The target is a bacterial UPF0033 domain-containing protein.

Target sequence: MKINIVVDARGFFCPIPVIKTAEAIKNLDSGGIVEVISDDPAIEHDMPAWCKSKGHEIKSMTKEGKVYRYFVQKK

Starting binder: SKEVREDIEEILDLLAMTLSYLLRKAIQLGREGKMSDAKIDRLAKRYAKQVNDELARYAENPANRPLVREAQRRVNEATRAFAKEAKRRVRAAQ

A model of the two together, with the target as the first chain:
């Protein structure tokens, strides 16, 4: 999986990680991938809800300890 | 600009989504004896600050300053309304 951009949002509460993702994804072509890194568990709610709203796809999500990694593909 | 206005509205929509989720969590924690008025106020202030800081980036372009000021007023109103409702609901749950 080719990652086009990384959004490191650790230390921020939601909705900031999603806001930063929305800003980053504007600069991608359709099909581009954003890796989003967060340590706020609220991202388990906010990221899926936002992606559904915009039509973006969560390709995968991992959690290691307290750190969430979302791989989001721009529609 | 139109694009900046749309970005700001998306930020406000995302904040509303998060605050709705946080209200549910605050009520749950209140029932467990793990929430207080002081904690709710600190959360509301912290959320407002982080979102207002993101909005402030748009004011680097002076033409956007009126839009940013209005957006920040709306953030402050939303987080204050959250704090008021959360305190009411948590007190009712305890």
């Amino acid at each position: 999986m080719k990652i086009n951009i990384v959004v490191d949002a650790r230390g921020f509460f939601c909705p900031i990680p999603v806001i930063k993702t929305a800003e980053a994804i504007k600069n991608l072509d359709s099909g581009g991938i954003v890796e989003v890194i967060s340590d706020d568990p609220a991202i388990e709610h906010d990221m899926p809800a936002w992606c559904k709203s915009k039509g973006h796809e969560i390709k995968s999500m991992t959690k290691e300890g307290k750190v969430y990694r979302y791989f989001v593909q721009k529609k | 600009s139109k694009e900046v206005r749309e970005d700001i509205e998306e930020i406000l929509d995302l904040l509303a989504m998060t605050l709705s989720y946080l209200l549910r969590k605050a009520i749950q924690l209140g029932r467990e004896g793990k929430m207080s008025d002081a904690k709710i106020d600190r959360l509301a202030k912290r959320y407002a600050k982080q979102v207002n800081d993101e909005l402030a980036r748009y004011a680097e372009n002076p033409a956007n300053r009126p839009l940013v000021r209005e957006a920040q007023r709306r953030v402050n109103e939303a987080t204050r309304a959250f704090a008021k409702e959360a305190k009411r609901r948590v007190r009712a749950a305890q």

All structures and effects described here are computed predictions, not measurements.

## Trial 1: T18Y

What does T18Y, in the binder's first helix, do to the interaction with the target? It is predicted to loosen it greatly, so the starting design remains the incumbent.

Binder T18 rests against target C14 and P15 and hydrogen-bonds to target D46. Tyrosine keeps the first two contacts and reaches target A42, but gives up the hydrogen bond. Binder L15, M17 and Y47 each lose a contact too, which suggests that the ring crowds the interface.

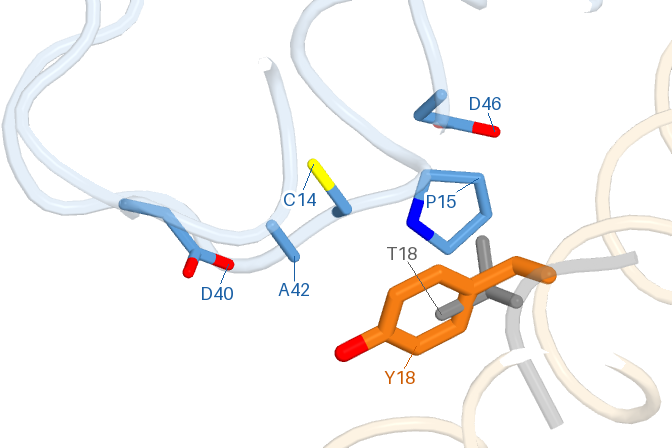
T18Y near target C14, P15, A42 and D46, with the old side chain gray, the new one orange and target residues blue. The close-ups each come from a single predicted structure, whose polar contacts are dashed; the text counts only contacts that most of the models share.

## Trial 2: Q50E

Tighter or looser binding after Q50E, in the binder's second helix? Neither, really, in the prediction, and the incumbent stays.

Like glutamine, glutamate hydrogen-bonds to the backbone of target F13 and lies against target I16. The two side chains are almost identical in shape, and the added charge appears to be tolerated.

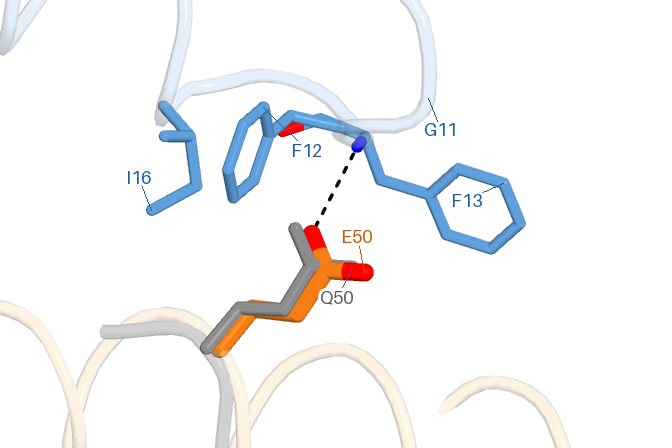
Q50E with target F12, F13 and I16.

## Trial 3: E10W

Could E10W, in the first helix, boost the binder's affinity for the target? No, predicted binding drops sharply, and the substitution is discarded.

Binder E10 makes a hydrogen bond to target W50 and a salt bridge with target K54. Tryptophan replaces both with packing against target I19, A22, W50 and K54, while binder L15 and M17 lose contacts. Touching more residues evidently fails to make up for the two polar interactions.

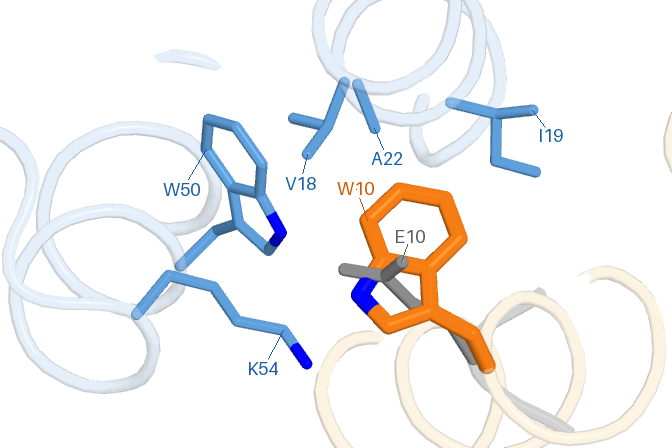
E10W with target I19, A22, W50 and K54.

## Trial 4: I27K

What effect does I27K, in the first helix, have on the interaction? It tightens the modelled interaction, and this design becomes the incumbent.

Neither isoleucine nor lysine makes a lasting contact with the target here. Elsewhere, binder L43 now packs against target F13. A small adjustment in how the helices sit could be responsible, but the contacts at position 27 do not explain the gain.

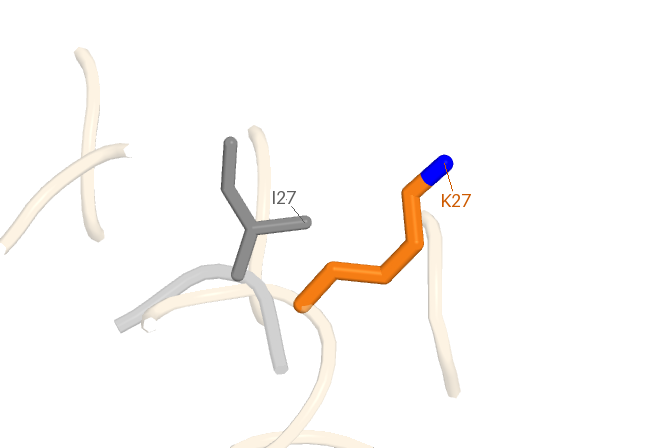
I27K, with no target residue near enough to show.

## Trial 5: E10I

Does E10I make binding tighter or looser? Much looser, according to the prediction, so the I27K design stays the incumbent.

Isoleucine only grazes target K54 and can form neither the salt bridge to it nor the hydrogen bond to target W50. Binder M17 also shifts from target D46 to A49. With both a large and a smaller hydrophobic replacement faring badly, the carboxylate looks like the feature that matters.

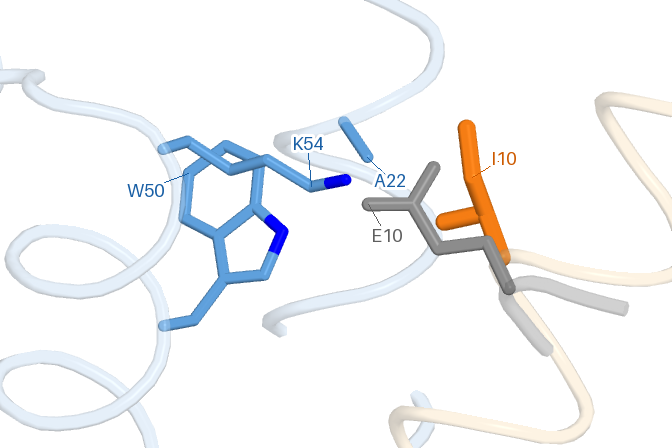
E10I with target A22, W50 and K54.

## Trial 6: Y58H

Could Y58H, in the second helix, strengthen binding? No, predicted binding stays level, and the incumbent is unchanged.

Binder Y58 just brushes target E23, and the smaller histidine has no consistent contact at all. So marginal a contact probably contributes little.

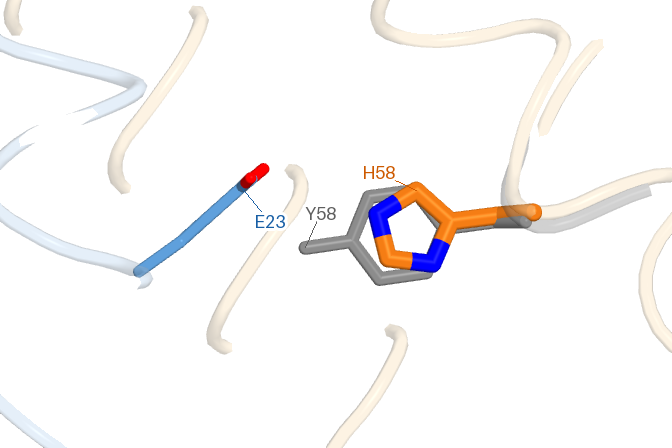
Y58H with target E23.

## Trial 7: Q50R

What does Q50R do to the interaction? It is predicted to loosen it severely and is not kept.

In the incumbent, binder Q50 lies against target F12 and I16 and hydrogen-bonds to the backbone of target F13. Arginine retains only the I16 contact. Binder L43 also leaves target F13, although binder M17 gains target A49. The longer, positively charged side chain seems unable to meet this loop's backbone as glutamine and glutamate do.

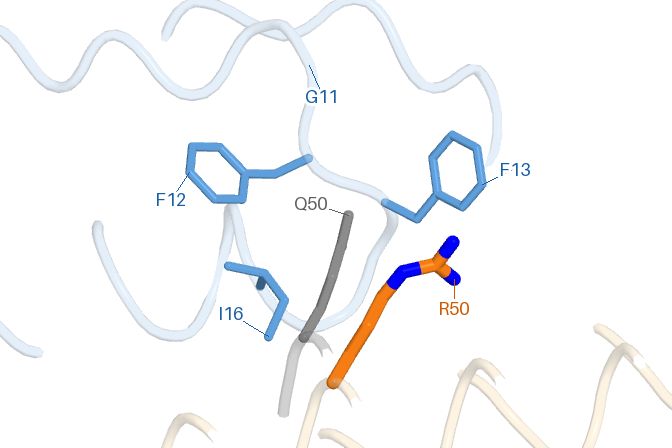
Q50R with target F12, F13 and I16.

## Trial 8: E3I

Is binding tighter or looser with E3I, near the start of the first helix? Neither, as modelled, so the incumbent stands.

Binder position 3 has no stable contact with the target before or after. Exchanging a charged side chain for a hydrophobic one apparently matters little when neither has a partner.

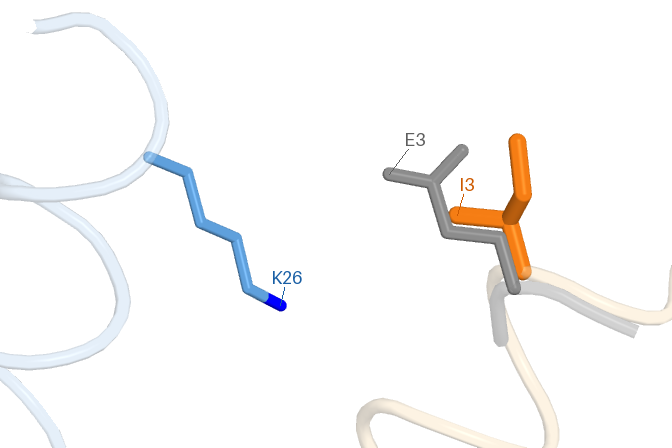
E3I with target K26.

## Trial 9: Y21K

Might Y21K, in the first helix, raise affinity? No, it is expected to reduce binding greatly, and tyrosine stays.

The ring of binder Y21 sits against target A42 and H45. Lysine abandons both for a salt bridge with target D46. Binder E54 gains packing against target K20, but binder L14, L15 and M17 lose their contacts with target W50, P15 and D46, respectively. The new charge pair looks a poor exchange for a broad ring that may help seat the whole helix.

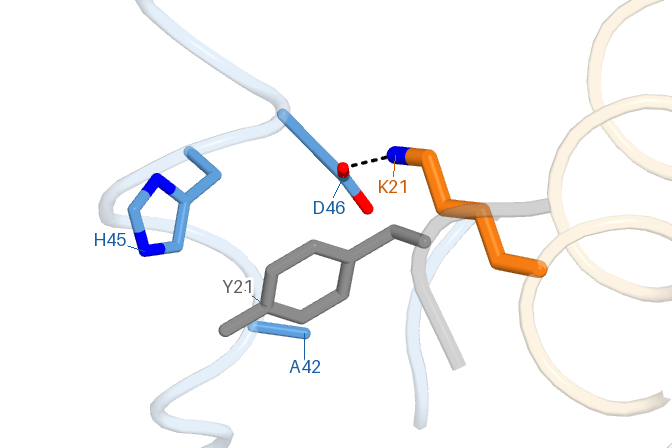
Y21K with target A42, H45 and D46.

## Trial 10: Y47F

How does Y47F, in the second helix, affect the interaction? Nothing notable happens; the predicted interaction holds, and so does the incumbent.

Phenylalanine packs against target F13 just as tyrosine does. The only chemical difference is the hydroxyl group, which therefore seems dispensable.

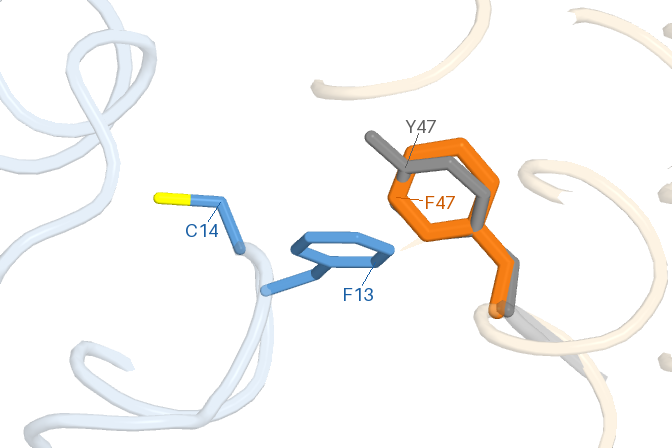
Y47F with target F13 and C14.

## Trial 11: Q50F

Tighter or looser binding after Q50F? Far looser in the model, and the substitution is dropped.

Phenylalanine lies against target F13 and I16, but loses the contact with target F12 and cannot hydrogen-bond to the F13 backbone. Binder E54 comes off target I16, while binder E10 gains packing against target K54. Of the replacements at position 50, only glutamate keeps the backbone hydrogen bond, and only glutamate preserves predicted binding, which points to that bond as the requirement.

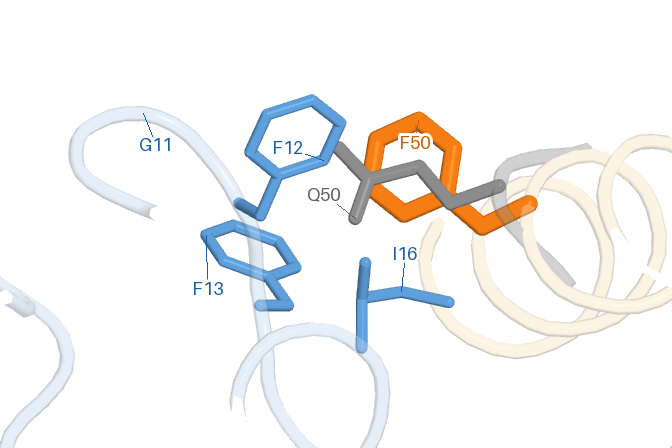
Q50F with target F12, F13 and I16.

## Trial 12: M17Y

Could M17Y, in the first helix, improve binding? No, predicted binding falls, so methionine is retained.

In the incumbent, binder M17 leans on target D46. Tyrosine contacts target H45 and A49 instead. A flexible, unbranched chain may fit against this target helix more readily than a rigid ring does.

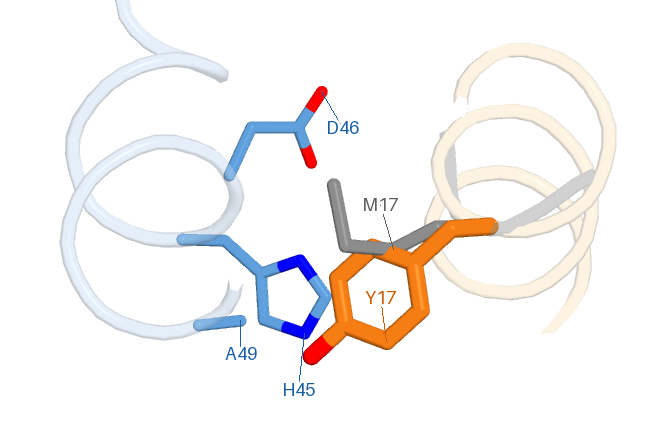
M17Y with target H45, D46 and A49.

## Trial 13: E54V

What does E54V, in the second helix, do to the interaction? Nothing notable is predicted, and the incumbent remains.

Binder E54 packs against target I16 and forms a salt bridge with target K20, but it also sits close to the negative charge of target E23. Valine only skims target I16, I19 and E23, and binder M17 picks up target A49. Losing an attraction and a repulsion together may roughly cancel out.

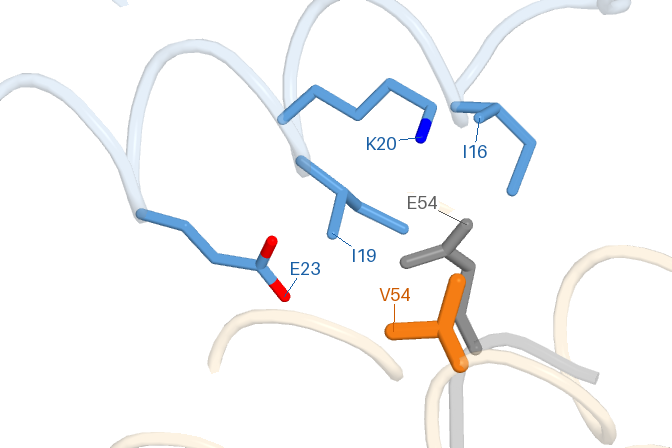
E54V with target I16, I19, K20 and E23.

## Trial 14: T18V

Does T18V leave binding tighter or looser? Much looser, by prediction, and it is not carried forward.

Valine is nearly the shape of threonine, with a methyl group in place of the hydroxyl. It still touches target C14, P15 and D46, but cannot hydrogen-bond to D46. Binder M17 and Y21 lose their contacts with target D46 and A42, respectively. Since size barely changes, this is good evidence that the hydroxyl itself matters.

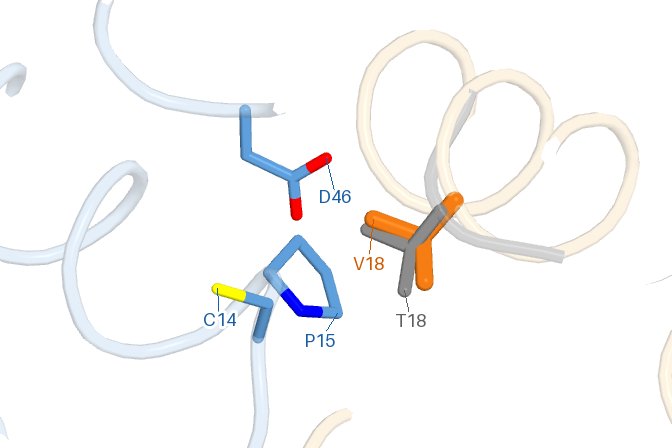
T18V with target C14, P15 and D46.

## Trial 15: Y47L

Could Y47L boost the binder's affinity? Yes, it is predicted to, and the design carrying both I27K and Y47L becomes the incumbent.

Binder Y47 packs against target F13, whereas leucine makes only light contact with target F13, C14 and P15. The gains appear further along the second helix, where binder V51 now meets target I16 and binder E54 meets target I19. Removing the ring, which phenylalanine retained, may let this helix settle closer to the target.

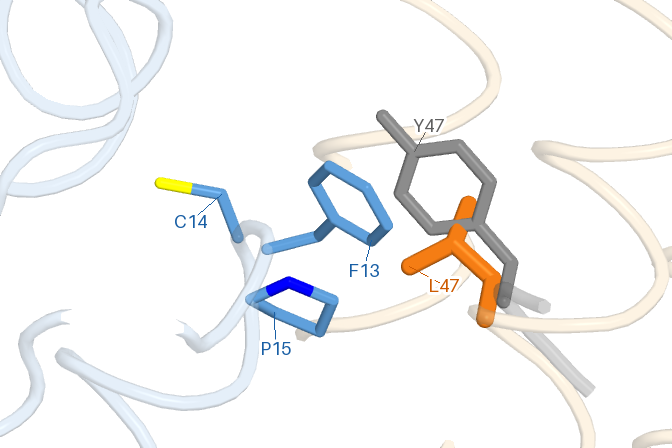
Y47L with target F13, C14 and P15.

## Trial 16: E10I

What does E10I do to the interaction now that L47 is in place? It loosens the predicted interaction and is set aside.

Again the hydrogen bond to target W50 and the salt bridge with target K54 give way to a glancing contact with K54. Binder E54 also loses target I19. The penalty is smaller than before, but the glutamate still appears to be needed.

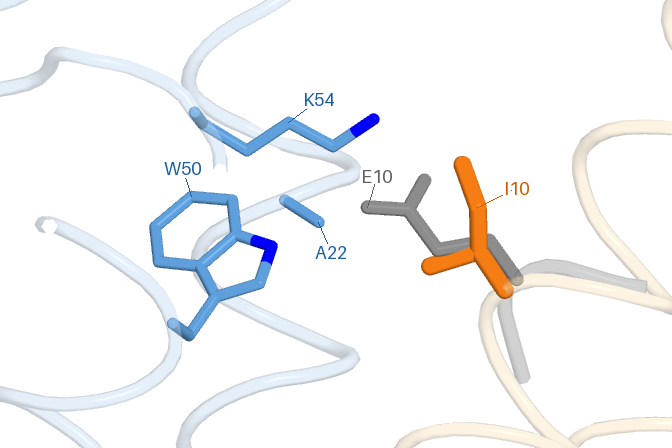
E10I with target A22, W50 and K54.

## Trial 17: T18Y

Tighter or looser binding when T18Y is made in the current incumbent? Looser, the model predicts, though less drastically than in the starting design, and threonine stays.

Tyrosine keeps target C14 and P15, adds target F13 and A42, and hydrogen-bonds to target D40 instead of D46. Binder Q50 gains packing against target F13, but binder L14 loses target P15 and binder V51 loses target I16. Every replacement tried at position 18 forfeits the bond to D46, and a bond to another aspartate apparently does not repay it.

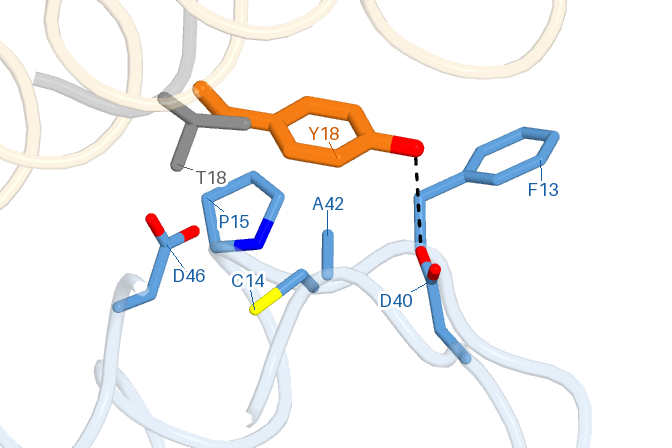
T18Y with target F13, C14, P15, D40, A42 and D46.

## Trial 18: R24Q

Can R24Q, in the first helix, increase affinity? No, computed binding stays about level, and the incumbent is kept.

Binder R24 hydrogen-bonds to target H45, while the shorter glutamine makes no lasting contact. A bond made by a long, flexible side chain at the edge of the interface may be worth little, since water can readily take its place.

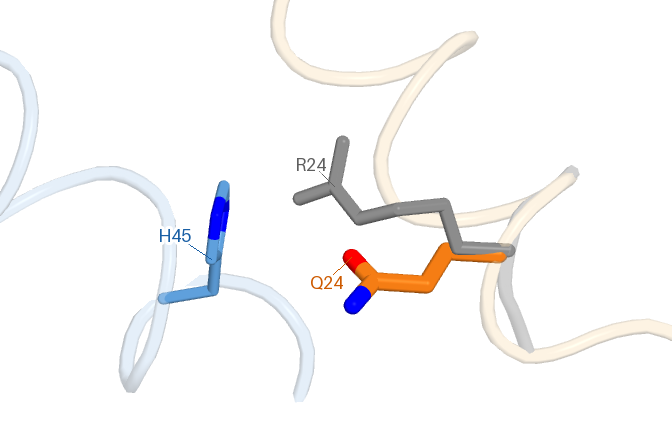
R24Q with target H45.

## Trial 19: L23K

What effect does L23K, in the first helix, have on the interaction? Nothing notable; the modelled interaction holds, and the incumbent stays.

Neither leucine nor lysine at binder position 23 engages the target consistently. The change resembles I27K chemically but brings no similar gain, so adding lysine away from the interface does not appear to be a general recipe.

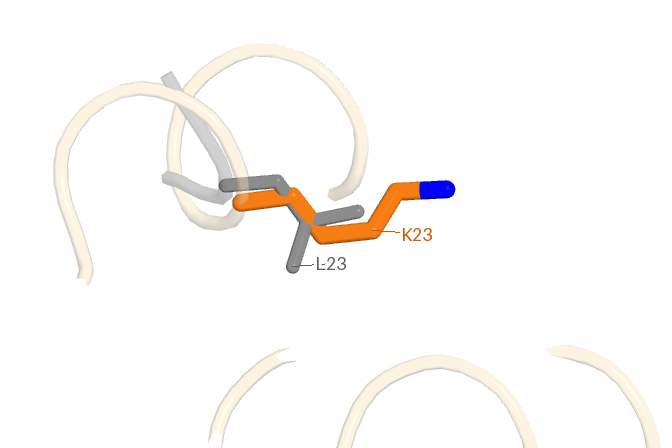
L23K, with no target residue close enough to be drawn.

## What the target wants

The best design overall carries I27K and Y47L. It is predicted to bind better than the starting design, and its interface is modelled with confidence.

Final binder: SKEVREDIEEILDLLAMTLSYLLRKAKQLGREGKMSDAKIDRLAKRLAKQVNDELARYAENPANRPLVREAQRRVNEATRAFAKEAKRRVRAAQ

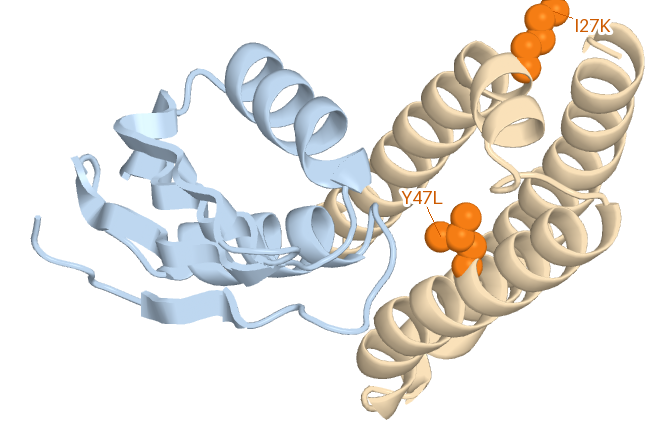
The final complex, with the target pale blue, the binder pale orange and the side chains that differ from the start as orange spheres.

The predictions favor three precisely placed polar side chains on the binder. Position 10 wants glutamate, to pair with target W50 and K54. Position 18 wants threonine, small and able to hydrogen-bond to target D46. Position 50 wants glutamine or glutamate, to meet the backbone of target F13.

Around these, they favor tyrosine at binder position 21 against target A42 and H45, methionine at 17 against target D46, and leucine rather than an aromatic ring at 47. Lysine at 27 helps for reasons that remain unclear. Binder I11, L14, L15 and V51 cover the hydrophobic patch of target P15, I16, V18 and I19, binder L43 and R46 lie against target F13, and binder D7 and R57 pair with target K26 and E23, though none of these positions was varied. Binder positions 3, 23, 24, 54 and 58 each tolerate the substitution tried.

The changes to avoid, on these predictions, are hydrophobic replacements for the three polar anchors, even when they touch more of the target, along with tyrosine at 17 or 18, arginine at 50 and lysine at 21.